User: The target is a MoaD/ThiS family protein from Thermoprotei, possibly a single domain of it, and the binder is an antibody Fv.

Target: MRVCIKFLGNLAELLGSEVCLELSRCSSIAEVMWSLIKEKNVPVVPEHLIFLSGGKSVSPEDSICRFNELYVIRTLQGG

Starting Fv: VH: QVQLVQSGAEVKKPGSSVKVSCKVSGGTFSDYATNWVRQAPGQGLEWMGRILPILGRINYAQKFQGRVTITADESTSTAYMELSSLRSEDTAVYYCARSNDILGMGIWGQGTMVTVSS VL: DIQMTQSPSSLSASVGDRVTITCQASQDSVYLLNWYQHKPGKAPNLLISDTTKLQTGVPSRFSGSGSGTHFTFTISSLQPEDIATYYCQHIRFFKSATFGQGTKLEIK

This is the structural model for those sequences.
């Protein structure tokens, strides 16, 4: 299962503007984001993230596979 | 240095409510989650819920859903936990605790003893 | 909410012993696993965050390991000041921060 995530603002500087992942299962947005944060070893607190699809906020507990387009922003600049 | 200072001990009757405050000083308030944790005599730690003020994110433990209300006042850098319909088993020390930069509860208030007795 | 089960509930050990405490999650959705020391009359003290990361000022005899649903906390050589109750804590981002039931550690 291939999913692509677009990072906006200063998150793009930390993670890149887009990351595409091959997933063995359709995990929640929260699970995928935590895995990515740990893999990239970046100083990002998941609970400060906002997830957007179709111009609206989406729940981080939703399956990431429910969205053809997922944008992520961070409300805080490292504190 | 960040400090969490809680309101004083309270004695309450069954069926009433208690509201404990937690004032954050020496650092920012809105950017960090404030957690509420209690310990009844002879029992373990129980997480009750948390609030992240900057996003208005509030989560409650299932056990306390419907009885606990957690709020924040950003103008005073103070979080509140209100527990309603008190019973004798709600007798406990109530702590506020703040997430640190690495996602643990590294900073704790001094605790507030709440005694529920007839 | 995720259930966290600690083993054992209590234990007695001698100074210098290696002590191991385990924590089992009910589901493989643990995002962050922490360990706390709690002494009577004091606030809990965070020892280890994110499975293995010792907090500043915590002695190196304390360590943590594990993944998935199984986690361990170890004191390599028990000291008298280590008498306390120890708790694991599971943090599920955006949801919960559940404590295990605790392990009371006593000196023989």
């Amino acid at each position: 299962m291939r999913v692509c995530i677009k990072f906006l603002g200063n998150l793009a500087e930390l993670l890149g503007s887009e990351v595409c992942l091959e997933l063995s299962r359709c995990s929640s947005i929260a699970e995928v984001m935590w895995s990515l944060i740990k893999e990239k070893n970046v100083p990002v607190v998941p609970e400060h993230l906002i997830f957007l699809s179709g111009g609206k906020s989406v729940s981080p507990e939703d399956s990431i596979c429910r969205f053809n387009e997922l944008y992520v922003i961070r409300t805080l600049q490292g504190g | 240095q960040v400090q969490l200072v809680q309101s004083g001990a309270e004695v309450k009757k069954p069926g009433s409510s208690v509201k404990v405050s937690c004032k954050v000083s020496g650092g920012t308030f809105s950017d960090y989650a404030t957690n509420w944790v209690r310990q009844a005599p002879g029992q373990g730690l129980e997480w009750m819920g948390r609030i992240l003020p900057i996003l208005g994110r509030i989560n409650y433990a299932q056990k306390f859903q419907g009885r606990v209300t957690i709020t924040a006042d950003e103008s005073t850098s103070t979080a509140y936990m209100e527990l309603s319909s008190l019973r004798s088993e709600d007798t406990a020390v109530y702590y506020c605790a703040r997430s640190n930069d690495i996602l643990g509860m590294g900073i704790w208030g001094q605790g507030t003893m709440v005694t529920v007795s007839s | 909410d995720i259930q966290m089960t600690q083993s054992p509930s209590s234990l007695s050990a001698s100074v210098g012993d290696r002590v191991t405490i385990t924590c089992q999650a009910s589901q493989d959705s643990v995002y962050l696993l922490n360990w706390y020391q709690h002494k009577p009359g004091k606030a809990p003290n965070l020892l280890i965050s994110d499975t293995t990361k010792l907090q500043t000022g915590v002695p190196s005899r304390f360590s943590g390991s594990g993944s998935g649903t199984h986690f361990t906390f170890t004191i390599s050589s028990l000291q008298p000041e280590d008498i306390a109750t120890y708790y694991c804590q599971h943090i599920r981002f955006f949801k919960s921060a559940t404590f295990g039931q605790g392990t009371k550690l006593e000196i023989k």

What site does the antibody cover?

Advisor: It covers a helical face bearing target A30, E31, W34 and K38, the stretch from V45 to F51, and loop residues including P60 and T75. All structures and outcomes here are computed, and none has been tested by experiment. Numbering runs sequentially along each chain, not by an antibody scheme.

User: Each step builds on the best design so far, the template. What does light-chain F93H do?

Advisor: Predicted binding is reduced, so F93 stays. This CDR-L3 phenylalanine rests against target W34, P46 and E47, whereas the histidine variant cannot be placed reliably. A more polar ring may suit the tryptophan and proline surfaces less well.

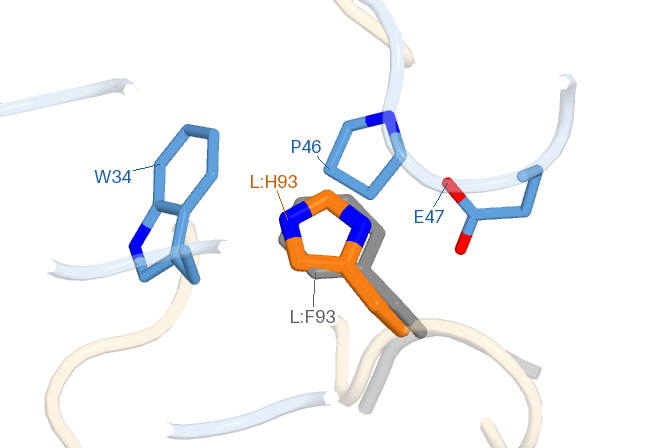
Light-chain F93H, with the old side chain in gray, the new one in orange, and target W34, P46 and E47 in blue. In every panel, a dashed line is a polar contact in that particular model; the discussion ignores those that don't recur across predictions.

User: What about heavy-chain D31E?

Advisor: This swap is expected to help, and it enters the template. Both residues hydrogen-bond to target H48 through the CDR-H1 backbone, but glutamate also reaches target L76. Since the charge is the same, the extra length is the likely benefit, though contacts also shift around target V45 and W34.

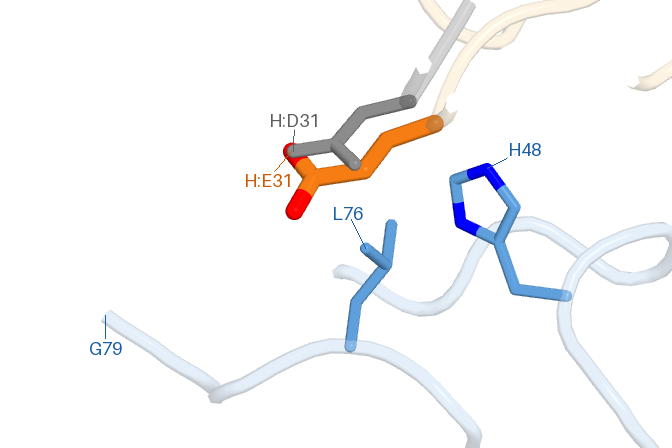
Heavy-chain D31E beside target H48, L76 and G79.

User: And heavy-chain E31W, at the same position?

Advisor: Predicted binding is improved again, and W31 is carried forward. The backbone bond to target H48 survives, while the indole lies against H48, T75, L76 and Q77. A broad ring seems to cover this patch more fully than either acid.

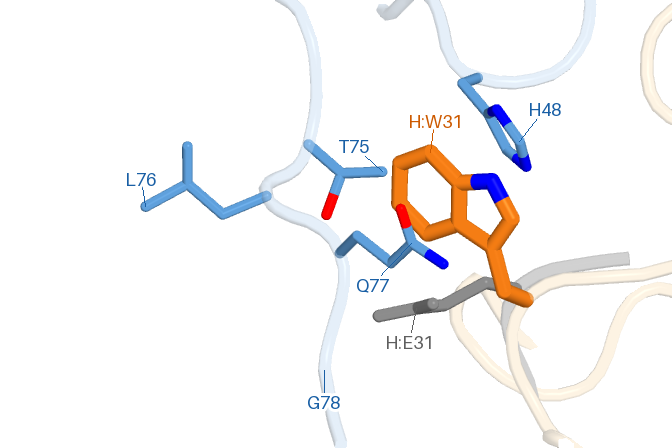
Heavy-chain E31W with target H48 and T75 through G78.

User: How does heavy-chain D101V fare?

Advisor: It is expected to hurt badly, and the template keeps D101. This CDR-H3 aspartate only grazes target V45, yet valine leaves the complex without a dependable arrangement. The contacts do not explain so large a loss.

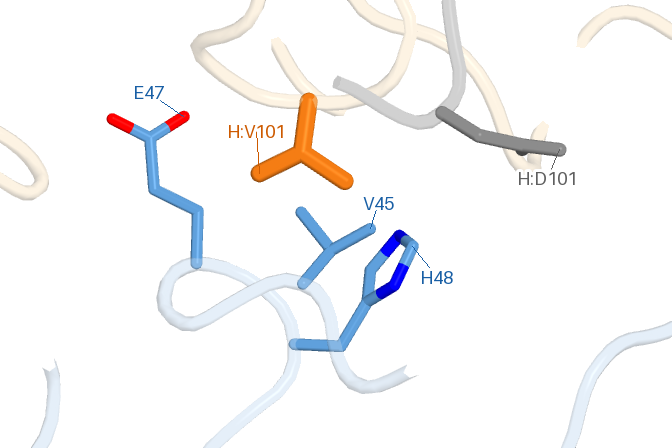
Heavy-chain D101V overlaid on the template's pose, near target V45, E47 and H48.

User: What happens with light-chain Y31S?

Advisor: Predicted binding is reduced, so the swap is dropped. In the template, this CDR-L1 tyrosine hydrogen-bonds to target S28 and covers A30, E31 and W34. Serine merely brushes W34. Neighbouring light-chain V30 now leans on that tryptophan, but apparently cannot make up for the missing ring.

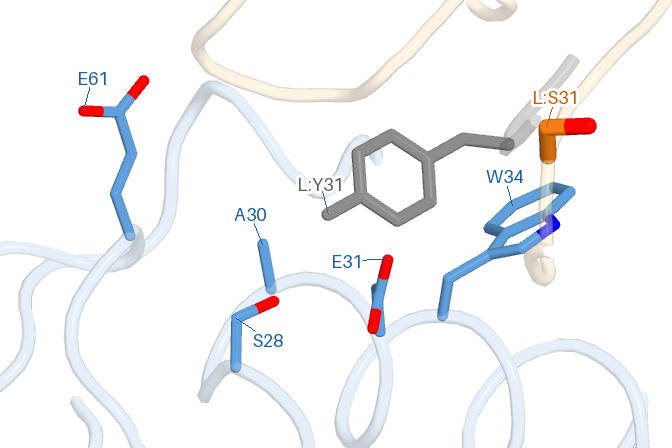
Light-chain Y31S near target S28, A30, E31 and W34.

User: And light-chain Y31F?

Advisor: Here predicted binding is improved, and F31 joins the template. Phenylalanine keeps the packing against target A30, E31 and W34 while giving up the hydrogen bonds to S28 and W34. Taken with the serine result, this suggests that the ring does the useful work and the hydroxyl is dispensable.

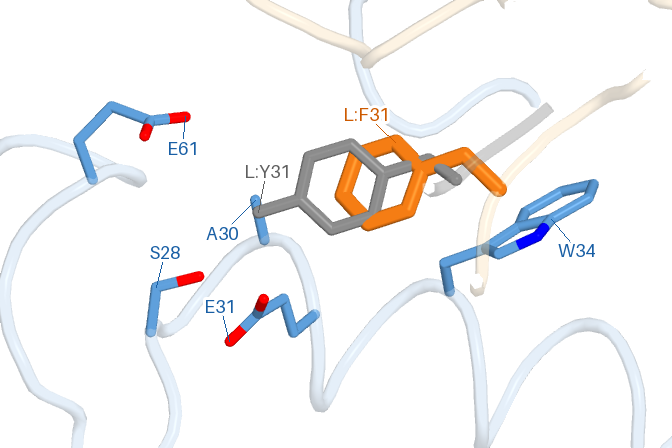
Light-chain Y31F near target S28, A30, E31 and W34.

User: What does light-chain F94P do?

Advisor: Predicted binding is sharply reduced, and F94 remains. From CDR-L3, the phenylalanine nestles among target A30, P46, E47, F51 and P60, with a backbone hydrogen bond to E47. No trustworthy bound structure emerges with proline, which probably cannot fill that space and may also distort the loop.

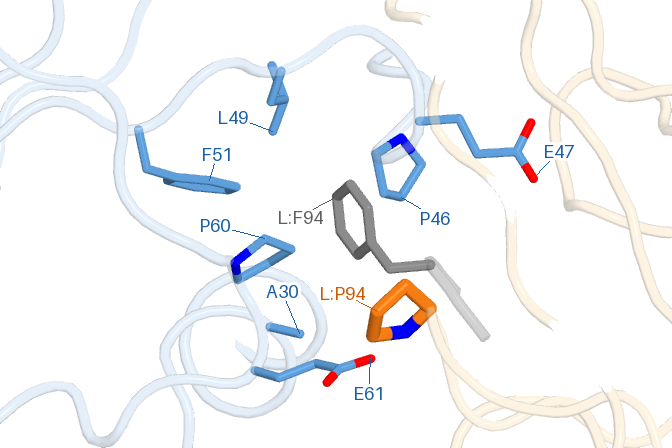
Light-chain F94P among target A30, P46, E47, F51 and P60.

User: Suppose one step combines heavy-chain T28K, I54N, R57L and I102M.

Advisor: Together they are expected to hurt greatly, and none is kept. In the template's heavy chain, T28 has no lasting contact, I54 skims target T75, L76 and G78, R57 hydrogen-bonds to the backbone of target E47 and L49, and I102 rests on target V45. The variant's placement is uncertain. Leucine cannot make the arginine's side-chain bonds, a plausible cause, but no swap is tested alone.

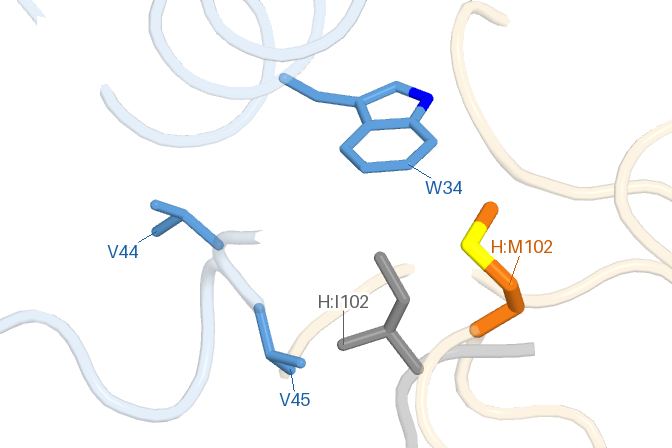
Heavy-chain I102M overlaid on the template's pose, near target W34, V44 and V45.

User: What about heavy-chain W31D and I102T with light-chain V30P and F31H?

Advisor: Predicted binding is greatly reduced, so the template stands. Heavy-chain D31 retains the backbone bond to target H48 but packs only against Q77, and heavy-chain T102 hardly reaches target V45. Light-chain P30 trades a backbone bond to target W34 for contact with E31, while light-chain H31 just grazes W34. The salt bridge from light-chain R92 to target E61 also disappears. Replacing both rings favored in earlier steps probably contributes, although the effects cannot be separated.

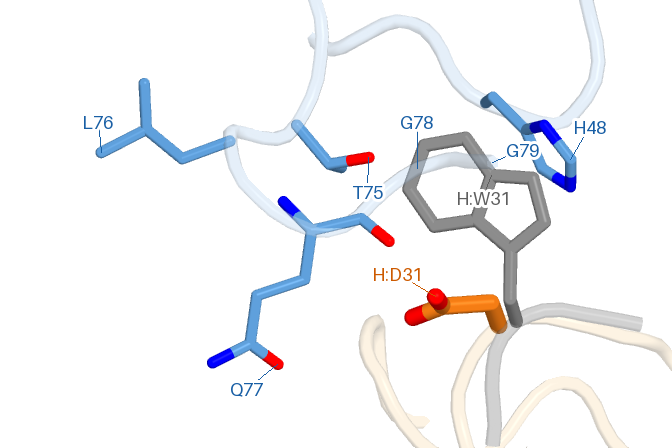
Heavy-chain W31D with target H48 and T75 through G79.

User: How does light-chain F94I compare with the template?

Advisor: It is expected to hurt severely and is discarded. Phenylalanine spans the pocket from target A30 and P46 to F51 and P60, but isoleucine yields no convincing complex. Hydrophobicity alone appears insufficient, perhaps because a shorter, branched side chain cannot mimic a flat ring.

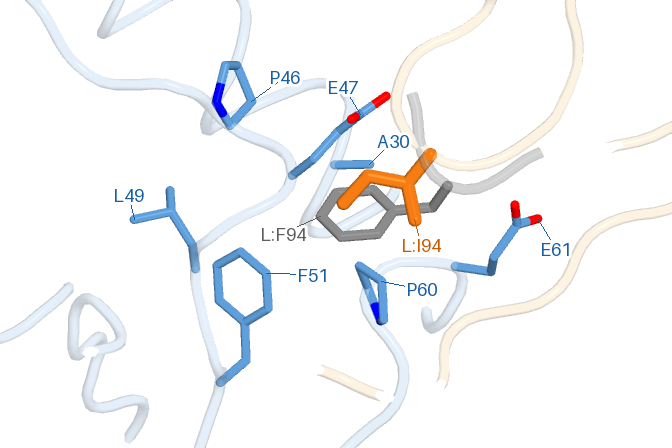
Light-chain F94I among target A30, P46, E47, F51 and P60.

User: And light-chain F94G?

Advisor: Once more predicted binding is much reduced, and F94 is retained. Glycine removes the side chain from that pocket altogether, and the antibody has no well-defined position on the target. Rigid, branched and flexible replacements all fare poorly, which points to loss of the ring as the shared cause.

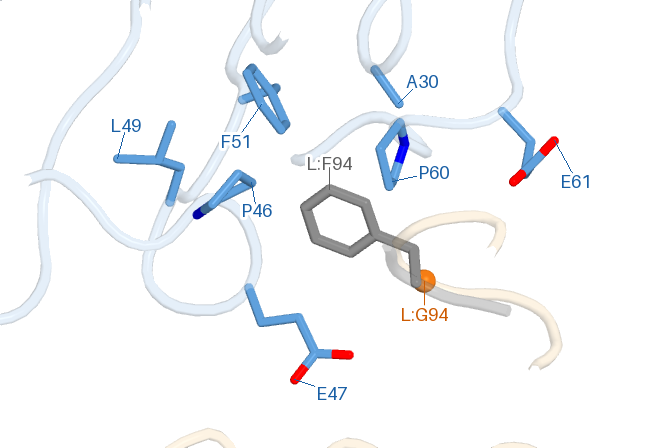
Light-chain F94G among target A30, P46, E47, F51 and P60.

User: What comes of light-chain D50M?

Advisor: Predicted binding is strongly reduced, leaving D50 in place. This CDR-L2 aspartate forms a salt bridge with target K38. The methionine variant cannot be positioned with confidence, plausibly because a neutral side chain leaves the lysine without its charge partner.

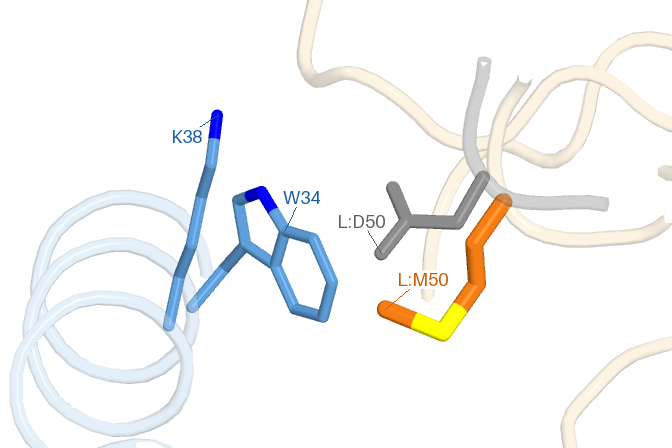
Light-chain D50M beside target W34 and K38.

User: How about heavy-chain W31Y with light-chain L32F, F93R and F94L?

Advisor: The set is expected to hurt a great deal and is not adopted. It alters the heavy-chain ring covering target H48 and T75 through Q77, a light-chain leucine at the edge of target W34, and both CDR-L3 rings around target P46 and E47. The resulting structure is too uncertain to show new contacts. Losing light-chain F94 is a reasonable suspect given the single swaps there, but the others may matter too.

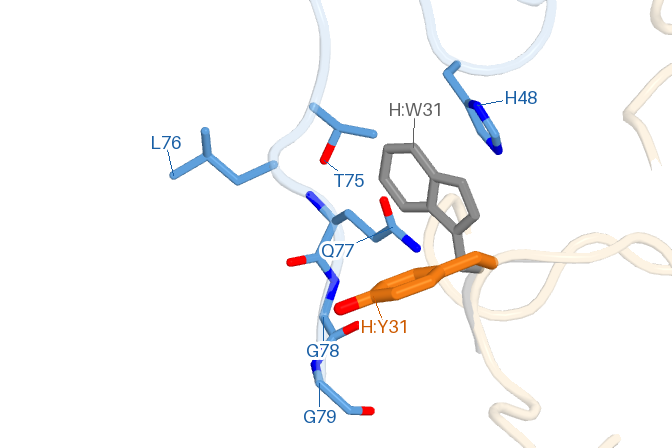
Heavy-chain W31Y overlaid on the template's pose, with target H48 and T75 through G79.

User: What does light-chain R92D do?

Advisor: Predicted binding is reduced by a wide margin, so R92 stays. This CDR-L3 arginine forms a salt bridge with target E61, whereas aspartate puts a negative charge beside that glutamate, probably turning attraction into repulsion. Light-chain F94 also loses its backbone bond to target E47.

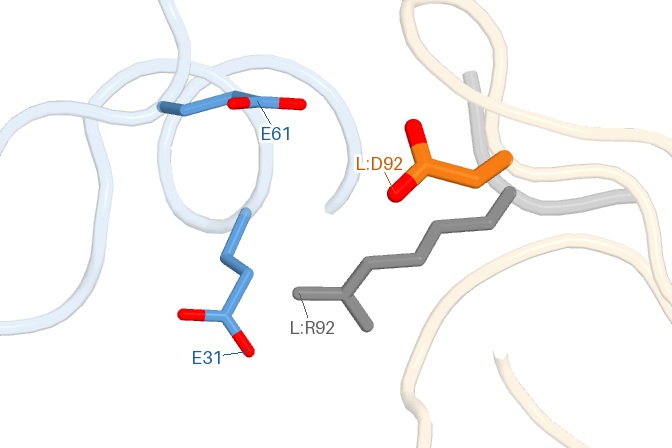
Light-chain R92D beside target E31 and E61.

User: And light-chain D50E?

Advisor: This swap is expected to hurt badly, and the template keeps aspartate. Glutamate has the same charge, yet it loses the salt bridge to target K38 and only brushes W34. Alongside the methionine result, that suggests the pairing depends on length as well as charge.

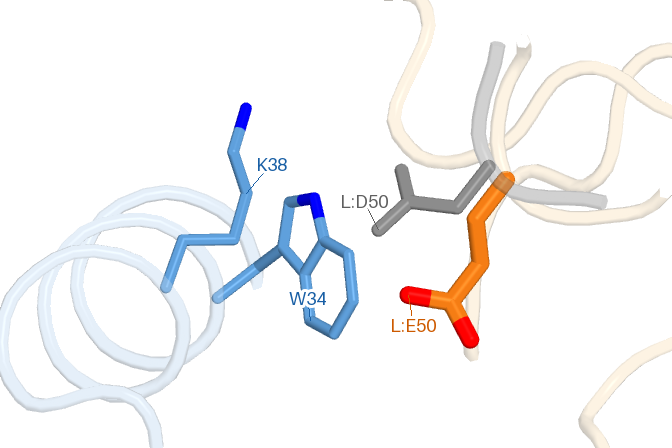
Light-chain D50E beside target W34 and K38.

User: What happens with heavy-chain A33S and I102T plus light-chain V30I and F93P?

Advisor: Predicted binding is improved, and all four enter the template. Heavy-chain S33 hydrogen-bonds to target E47, where alanine has no stable contact. Heavy-chain T102 gives up the isoleucine's hold on target V45, which heavy-chain D101 now meets. Light-chain I30 keeps the backbone bond to target W34 and adds packing against E31. Light-chain P93 retains contact with target P46 but not W34 or E47.

Elsewhere, heavy-chain L103 gains contact with target E47, while light-chain F94 loses its backbone bond to it. The gains presumably outweigh the losses, but no single swap can take the credit.

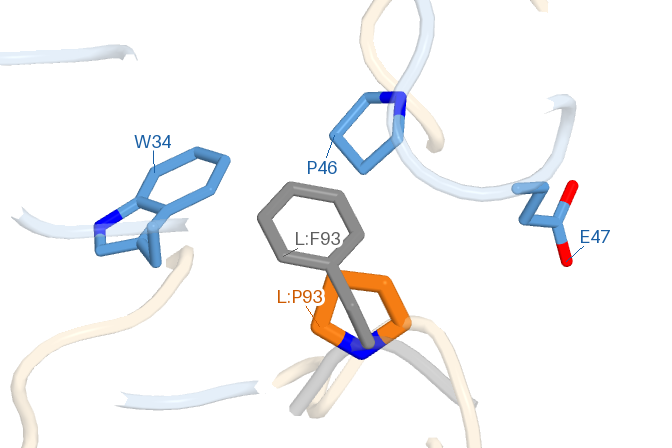
Light-chain F93P beside target W34, P46 and E47.

User: Which design is best overall?

Advisor: The one from that step, with a confidently modelled interface and predicted binding greatly improved over the start. It carries heavy-chain D31W, A33S and I102T, and light-chain V30I, Y31F and F93P.

Final Fv: VH: QVQLVQSGAEVKKPGSSVKVSCKVSGGTFSWYSTNWVRQAPGQGLEWMGRILPILGRINYAQKFQGRVTITADESTSTAYMELSSLRSEDTAVYYCARSNDTLGMGIWGQGTMVTVSS VL: DIQMTQSPSSLSASVGDRVTITCQASQDSIFLLNWYQHKPGKAPNLLISDTTKLQTGVPSRFSGSGSGTHFTFTISSLQPEDIATYYCQHIRPFKSATFGQGTKLEIK

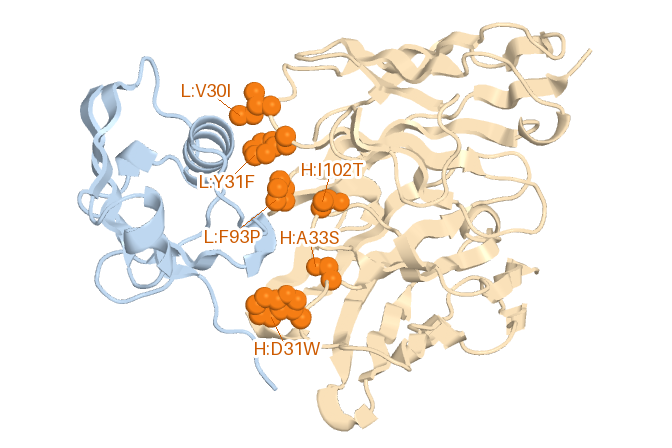
The whole final complex, with the target in pale blue, the binder in pale orange, and side chains that differ from the start as orange spheres.

User: So what does this target want from a binder?

Advisor: The predictions favor well-placed aromatic rings: tryptophan at heavy-chain 31 against target H48 and T75 through Q77, phenylalanine at light-chain 31 over target A30, E31 and W34, and phenylalanine at light-chain 94 among target P46, F51 and P60.

They also favor closely matched polar partners, with light-chain D50 facing target K38 and light-chain R92 facing target E31 and E61. Target E47 is held by heavy-chain S33, R50 and R57, though their individual worth is untested.

The predictions argue against shrinking those rings, neutralizing or lengthening light-chain D50, and reversing the charge of light-chain R92. They also disfavor valine at heavy-chain 101, despite the sparse contact there, and histidine at light-chain 93, although proline is accepted at that position alongside other swaps.